Interviewer: What is the target, and where does the binder sit?

Designer: The target is the phosphohistidine phosphatase SixA. The site is mostly loops, with basic residues and histidines beside a nonpolar patch. Every structure and binding effect here is computed, and however believable, none is measured.

Interviewer: The target sequence is: MKVYLVQHAKPKPEEEDPQKPLSEQGRADAQKVAEFAKNIKVNKIQHSGKLRAQQTAEILGKLLGVEVVKADSLEPMADTQIWANRLEEQSEDVMLVGHLPHLAKLASQLLTQNQEKPVISFKQGGIVCLEKTERGWQVAWMVTPDLL

The starting design, a 94-residue minibinder, is: DLQEKLLDLFEQLFDYIDDVIDDTDNEHDEKIFRKLKKDIRKLYKDFLKNKDKIKSDEEYIEIKDKIKKIVKKYMKKADDDDVRKIFLFMLNQF

Structure prediction before any mutation:
């Protein structure tokens, strides 16, 4: 079972647009990452509902050819244990588009059983792939826009 | 390029602070984070004015240390463990 954790791409500053949609650079970054990720198999892409996360998910969903939906408990300050429990209790591959600190704490909780232990340095527009094995969760790979 | 790394760092830090402000229900905590953002923005403006002078790892580290000092200043004002963890994340991530 694989989990794809995506930090939303670079938004416009709040001072430019209070809704913080993706910037021009953020859209370009998300497009490059989506091209890299286009052969990933998931049934849907789930996002926090924040415009920057929704727009990142929409770019990914277009290239992967999958439905994009809002899900609860993906906002920046969401309770980490909710998604940790959901991922432990299922076997389907999942793609989540969210925010820091939540994604970083979720990765730390899965990998080390301590959500406060910093183990992954997320980048806006990047993807971290975690895999659940018989021995526990492992990092399978990660990609960032600057590598592409 | 060290200048581009600092630009990315500031922009990710502002996005993180904005996310914290958006999810904060407490006026006292929101004021703390808005003051933090204001002080970080002053440092950012000074960095933009002088970015061509940042050519060494020492100069890069000096700016990161200034960011950390500002974050620590506001962390001391936090009374709640959950709020302190937000600042600790900033210190560890950025």
């Amino acid at each position: 079972m694989k989990v794809y954790l995506v930090q939303h791409a670079k938004p416009k500053p709040e001072e430019e647009d209070p809704q913080k949609p993706l910037s021009e650079q953020g859209r370009a970054d998300a497009q490059k990452v989506a091209e890299f990720a286009k052969n990933i198999k998931v049934n849907k892409i789930q996002h926090s509902g924040k415009l920057r996360a929704q727009q990142t998910a929409e770019i990914l969903g277009k290239l992967l050819g999958v439905e994009v939906v809002k899900a609860d408990s993906l906002e920046p300050m969401a309770d980490t244990q909710i998604w940790a429990n959901r991922l432990e209790e299922q076997s389907e591959d999942v793609m989540l588009v969210g925010h820091l600190p939540h994604l970083a704490k979720l990765a730390s909780q899965l990998l080390t059983q301590n959500q406060e232990k910093p183990v992954i340095s997320f980048k806006q527009g990047g993807i971290v792939c975690l895999e659940k094995t018989e021995r526990g969760w492992q990092v399978a790979w990660m990609v960032t826009p600057d590598l592409l | 390029d060290l200048q581009e790394k600092l630009l990315d760092l500031f922009e990710q830090l502002f996005d993180y602070i904005d996310d914290v402000i958006d999810d904060t229900d407490n006026e006292h905590d929101e004021k703390i984070f808005r003051k933090l953002k204001k002080d970080i923005r002053k440092l950012y403006k000074d960095f933009l004015k002088n970015k061509d002078k940042i050519k060494s790892d020492e100069e890069y580290i000096e700016i990161k240390d200034k960011i950390k000092k500002i974050v620590k200043k506001y962390m001391k004002k936090a009374d709640d463990d959950d709020v302190r963890k937000i600042f600790l994340f900033m210190l560890n991530q950025f």

How do they meet?

Designer: Along the binder's first helix, Asp15 pairs with target Lys20 and Arg52, Asp19 also pairs with Arg52, and Tyr16 rests on target Leu100 and Pro101. The following loop reaches target Lys50 and Met77, while the fourth helix adds nonpolar contacts. Each variant is compared with the baseline, the best design so far.

Interviewer: What does D57E do?

Designer: It is predicted to be harmless but no help, so the baseline stays. This position in the binder's third helix makes no lasting contact with the target as either aspartate or glutamate.

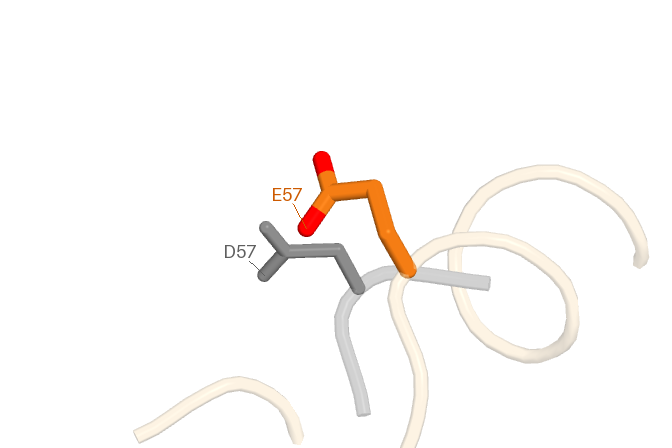
D57E, with the old side chain gray and the new one orange; target residues, blue in close-ups, are too distant to appear. These views use one predicted model apiece and draw its polar contacts as dashes; a bond that most other predictions lack is treated as absent in the text.

Interviewer: And D15Q, in the first helix?

Designer: That is a predicted gain, and it becomes the baseline. Besides its salt bridges, Asp15 hydrogen-bonds to target His8 and Gln124. Gln15 instead bonds to target Gln7 and lies against Gln124. The pose shifts: binder Glu11 loses its salt bridge to target Lys10, but binder Asp19 gains a hydrogen bond to His8, and the backbone of binder Asp18 gains one to target Lys20. The benefit may come from this reseating as much as from glutamine itself.

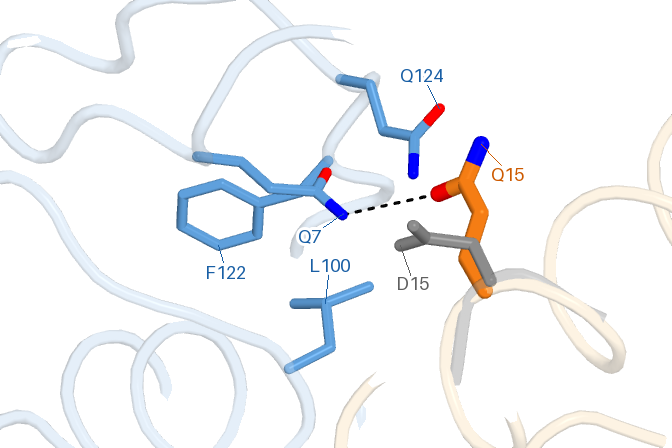
D15Q, with the old binder laid onto the new pose, near target Gln7, Leu100 and Gln124.

Interviewer: What about D19E, a turn further along?

Designer: The modelled interaction is about as strong as before, and Asp19 stays. Both acids hydrogen-bond to target His8 and His99 and pair with Arg52. The longer glutamate gives up hydrogen bonds involving the backbone, including one to target Leu100, and some neighbouring contacts go too. Keeping the charge and the histidine bonds apparently suffices here.

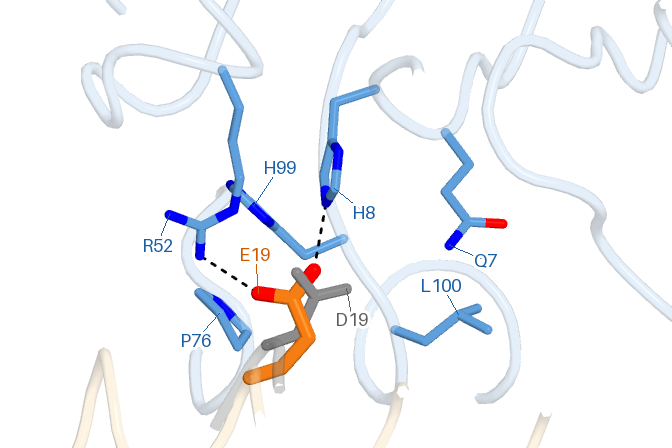
D19E among target His8, Arg52, His99 and Leu100.

Interviewer: How does D23P fare in the loop?

Designer: This variant is less likely to bind, by the model. Asp23 forms a salt bridge with target Lys50 and a hydrogen bond to the backbone of target Met77. Proline's side chain can do neither, and in the altered pose it lies against target Glu14 and Pro18. Its ring may also constrain the loop.

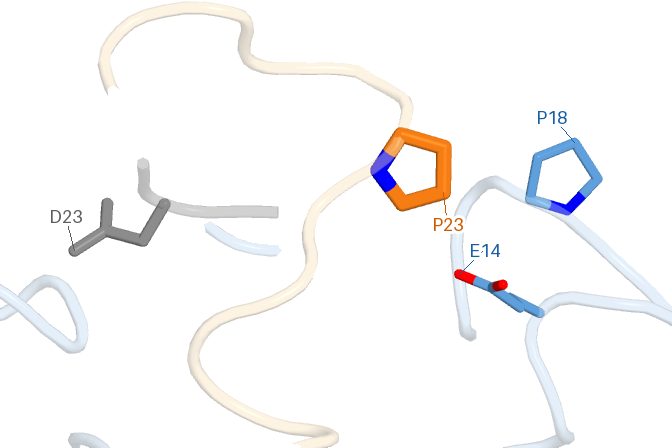
D23P, with the old binder laid onto the new pose, near target Glu14 and Pro18.

Interviewer: And next door, D22Y?

Designer: It brings a large predicted loss. Asp22 sits in a basic cluster, pairing with target Lys20, Lys50 and Arg52. With tyrosine the binder cannot be placed reliably, so there are no new contacts to read. A bulky neutral ring presumably cannot stand in for a compact acid among those charges.

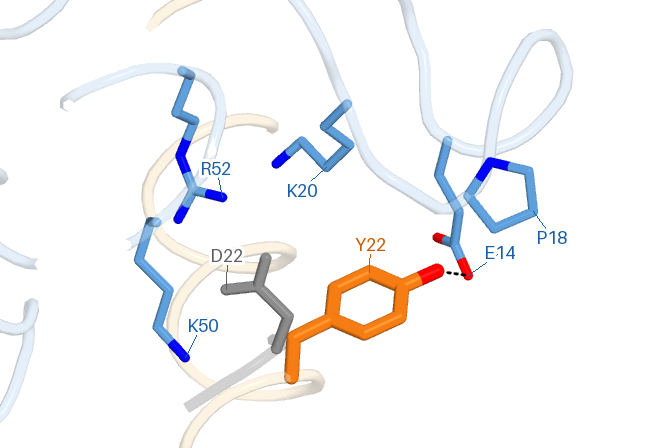
D22Y beside target Lys20, Lys50 and Arg52.

Interviewer: What happens with V20F, in the first helix?

Designer: The modelled interaction gets much weaker. Valine and phenylalanine both touch target Met77, but binder Asp19 loses its hold on target His8, and binder Asp18 its backbone bond to target Lys20, although new polar contacts appear elsewhere. The larger ring may nudge the helix out of position.

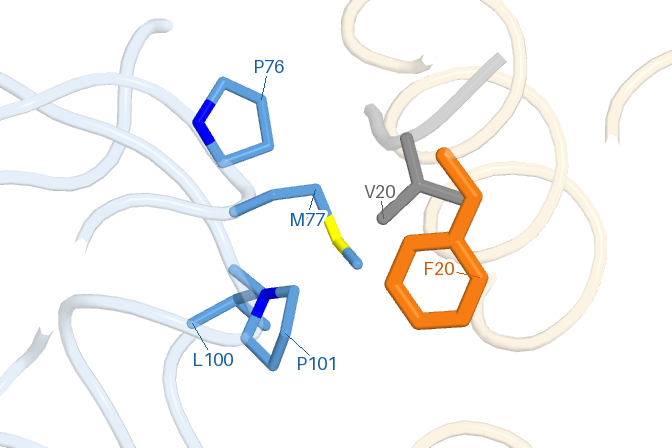
V20F near target Pro76, Met77, Leu100 and Pro101.

Interviewer: What does D23I do?

Designer: It is predicted to be very harmful. No dependable bound arrangement emerges, so the reason is an inference: isoleucine cannot reproduce aspartate's polar bonds to target Lys50 and Met77, and its branched bulk may fit the loop poorly.

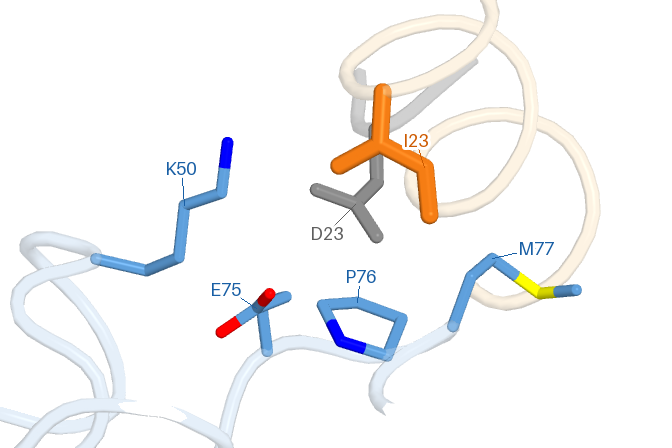
D23I beside target Lys50, Glu75, Pro76 and Met77.

Interviewer: And Q93L, in the fourth helix?

Designer: This variant is expected to be a stronger binder, and Q93L joins D15Q in the baseline. Glutamine and leucine both lie against target Pro118, but leucine's hydrocarbon side chain plausibly suits the nonpolar ring better. Binder Asp22 also picks up packing against target Lys50.

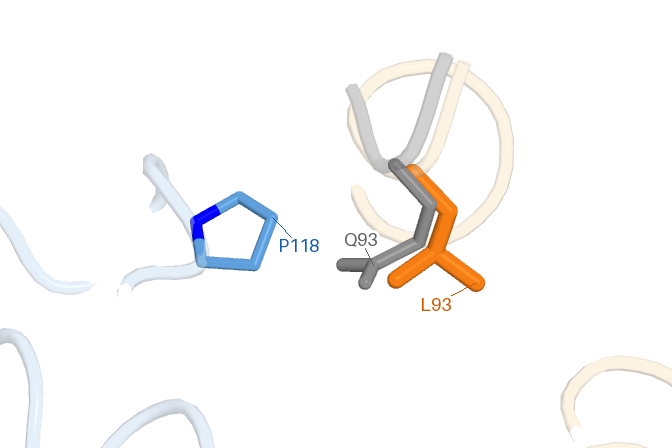
Q93L next to target Pro118.

Interviewer: How does D19E fare on this baseline?

Designer: Here it is a predicted loss. Glutamate again keeps the bonds to target His8 and His99 and the pairing with Arg52, while dropping the backbone bond to target Leu100. This time binder Asp22 also loses its salt bridge to target Lys20. That may matter, though the contacts do not clearly explain the differing outcomes.

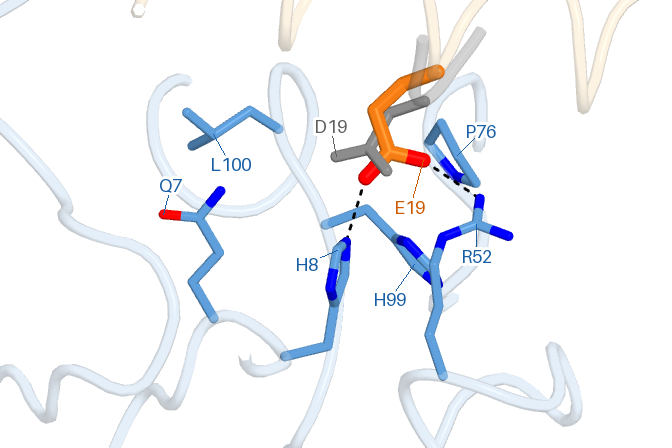
D19E with target Gln7, His8, Arg52 and His99.

Interviewer: What about D19H?

Designer: By the model, it is far less likely to bind, and its placement is too uncertain to interpret. Histidine is bulkier and lacks the negative charge, so it probably cannot replace aspartate among target His8, Arg52 and His99.

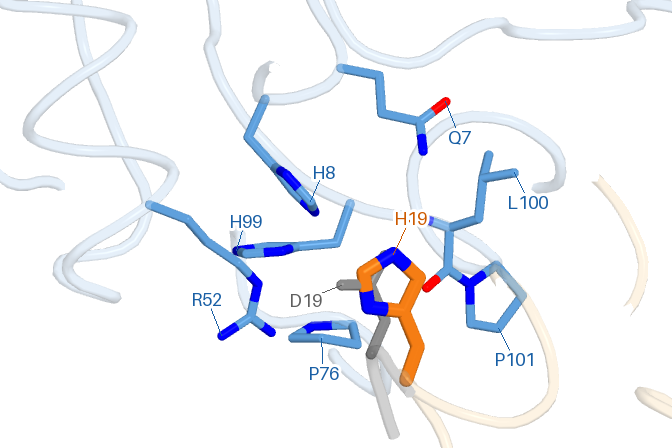
D19H among target His8, Arg52, Pro76 and His99.

Interviewer: What comes of I86A, in the fourth helix?

Designer: A large predicted loss. Ile86 spans target Met77 and Pro101, whereas alanine reaches only Met77. Binder Asp19 also loses its hydrogen bond to target His99 and its backbone bond to target Arg52. This suggests that isoleucine's bulk both covers the nonpolar patch and steadies the first helix's polar contacts.

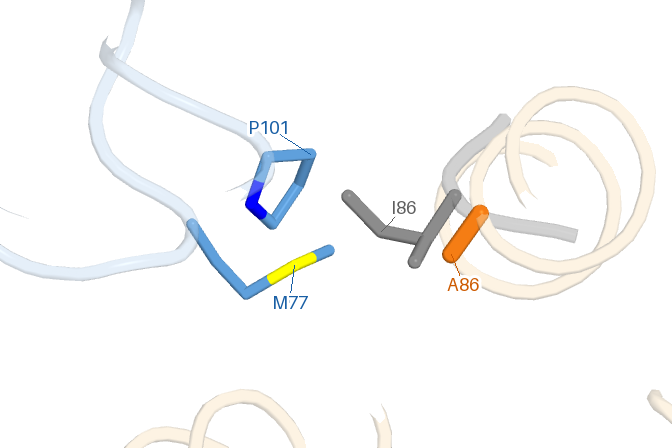
I86A beside target Met77 and Pro101.

Interviewer: And D23S?

Designer: The modelled interaction gets weaker. Serine still touches target Pro76 and Met77, but the salt bridge to Lys50 and the bond to Met77's backbone disappear. Taken with proline and isoleucine, this points to a need for the carboxylate, which a small polar group does not meet.

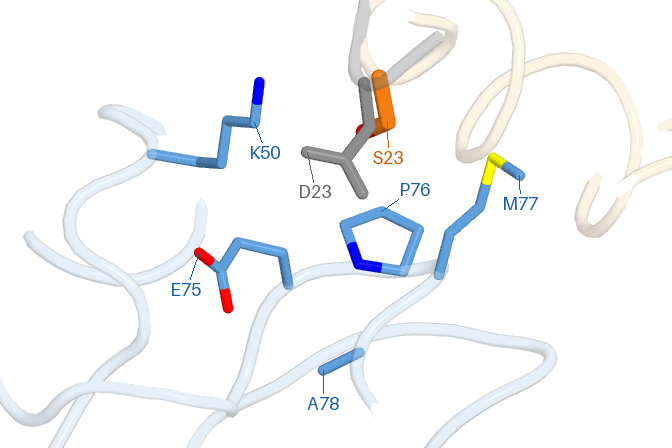
D23S near target Lys50, Pro76 and Met77.

Interviewer: What does Y16E do in the first helix?

Designer: That variant is expected to be a much weaker binder. Tyrosine covers target Leu100 and Pro101, while glutamate yields no trustworthy pose. Burying a charge against those nonpolar side chains would likely cost its hydration without supplying a partner.

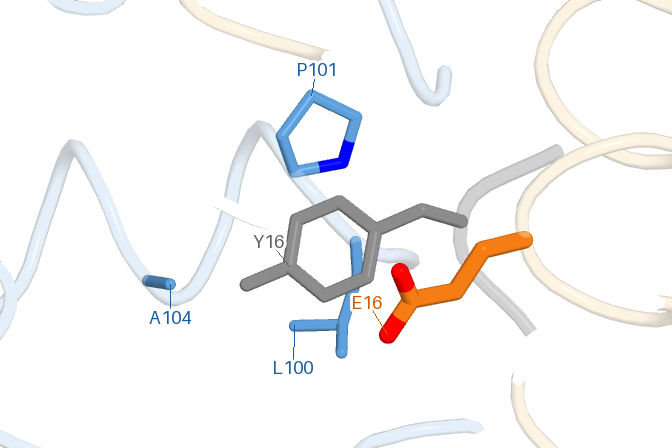
Y16E beside target Leu100, Pro101 and Ala104.

Interviewer: And Q12D, on the same helix?

Designer: The substitution is predicted to be harmful. Gln12 only grazes target Ser121, whereas aspartate forms a salt bridge with target Lys123. The contacts do not explain the result, which shows that a new salt bridge need not improve a design.

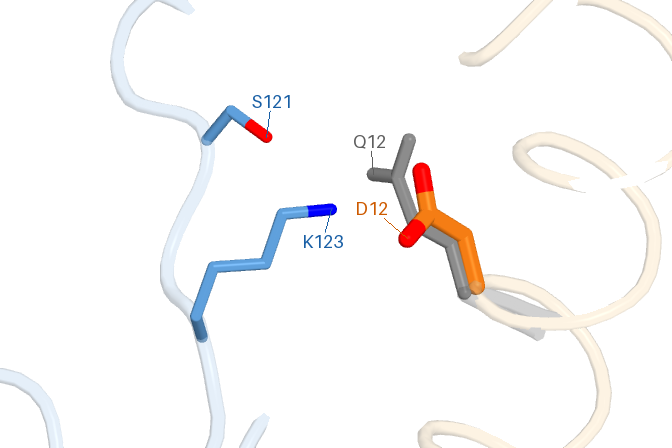
Q12D near target Ser121 and Lys123.

Interviewer: How about Y16I?

Designer: The modelled interaction gets stronger, and Y16I is carried into the baseline. Isoleucine meets target Leu100 and Pro101 just as tyrosine does, and binder Asp22 loses some packing against target Lys50, so the contacts offer no obvious cause. Given the glutamate result, a compact, wholly nonpolar side chain may simply suit this patch.

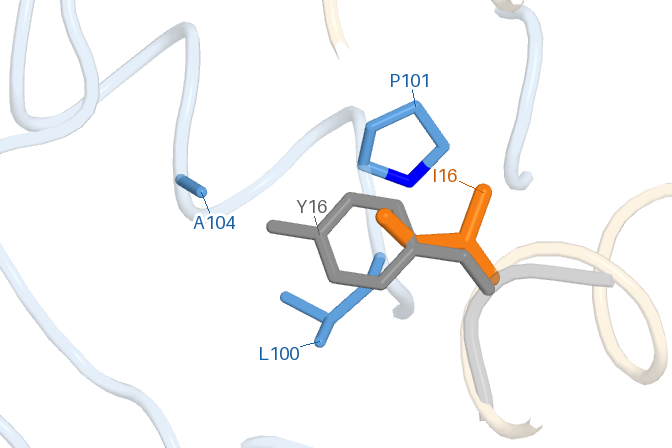
Y16I beside target Leu100, Pro101 and Ala104.

Interviewer: What happens with D19S?

Designer: It gives a predicted loss. Serine keeps the contact with target Pro76 and the bond to target Leu100's backbone, but no longer engages His8, His99 or Arg52, probably because it is short and uncharged. Binder Asp18 and Asp22 also lose their bonds to target Lys20.

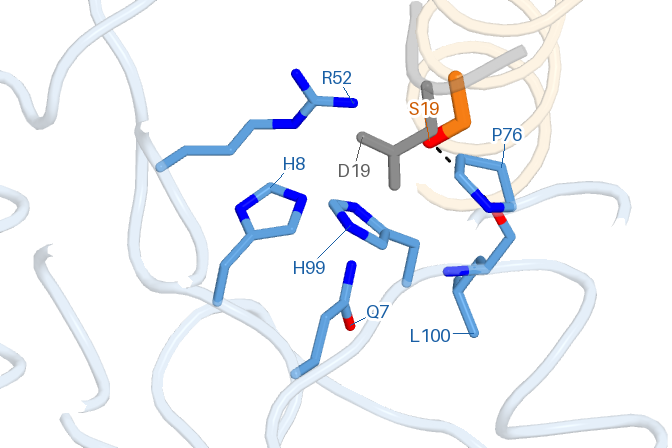
D19S among target His8, Arg52, Pro76, His99 and Leu100.

Interviewer: Which design comes out best overall?

Designer: The one carrying D15Q, Y16I and Q93L. It is expected to be a much stronger binder than the start, and its interface is predicted with confidence.

Its sequence is: DLQEKLLDLFEQLFQIIDDVIDDTDNEHDEKIFRKLKKDIRKLYKDFLKNKDKIKSDEEYIEIKDKIKKIVKKYMKKADDDDVRKIFLFMLNLF

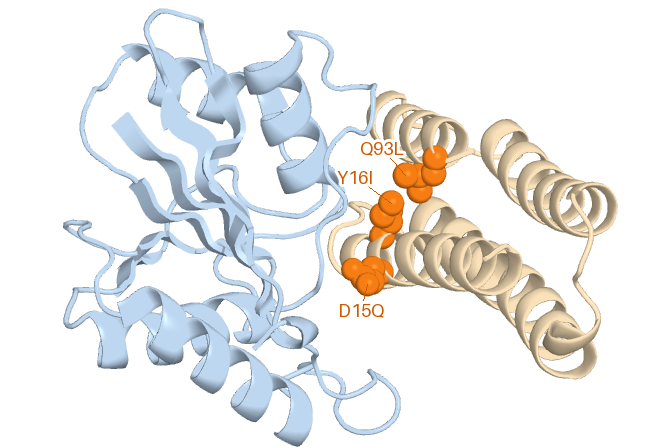
The whole final complex, with the target pale blue, the binder pale orange and the side chains that differ from the start as orange spheres.

Interviewer: So what does this target want from a binder?

Designer: The predictions favor short acids facing the basic part of the site. Binder Asp19 engages target His8, His99 and Arg52; binder Asp22 pairs with target Lys20, Lys50 and Arg52; and binder Asp23 holds target Lys50 and the Met77 backbone. Acid is not favored everywhere, since glutamine does better than aspartate at binder positions 12 and 15.

Beside that, they favor medium-sized nonpolar side chains: binder Ile16, Val20 and Ile86 over the target's Met77, Leu100 and Pro101 patch, and binder Leu93 on target Pro118. Binder Phe89 also lies across this surface, though no variant tests it.

They argue against removing the charge at binder positions 19, 22 or 23, putting an acid at 16, a large ring at 20, or a tiny side chain at 86. Even lengthening Asp19 to glutamate is predicted to be neutral at best.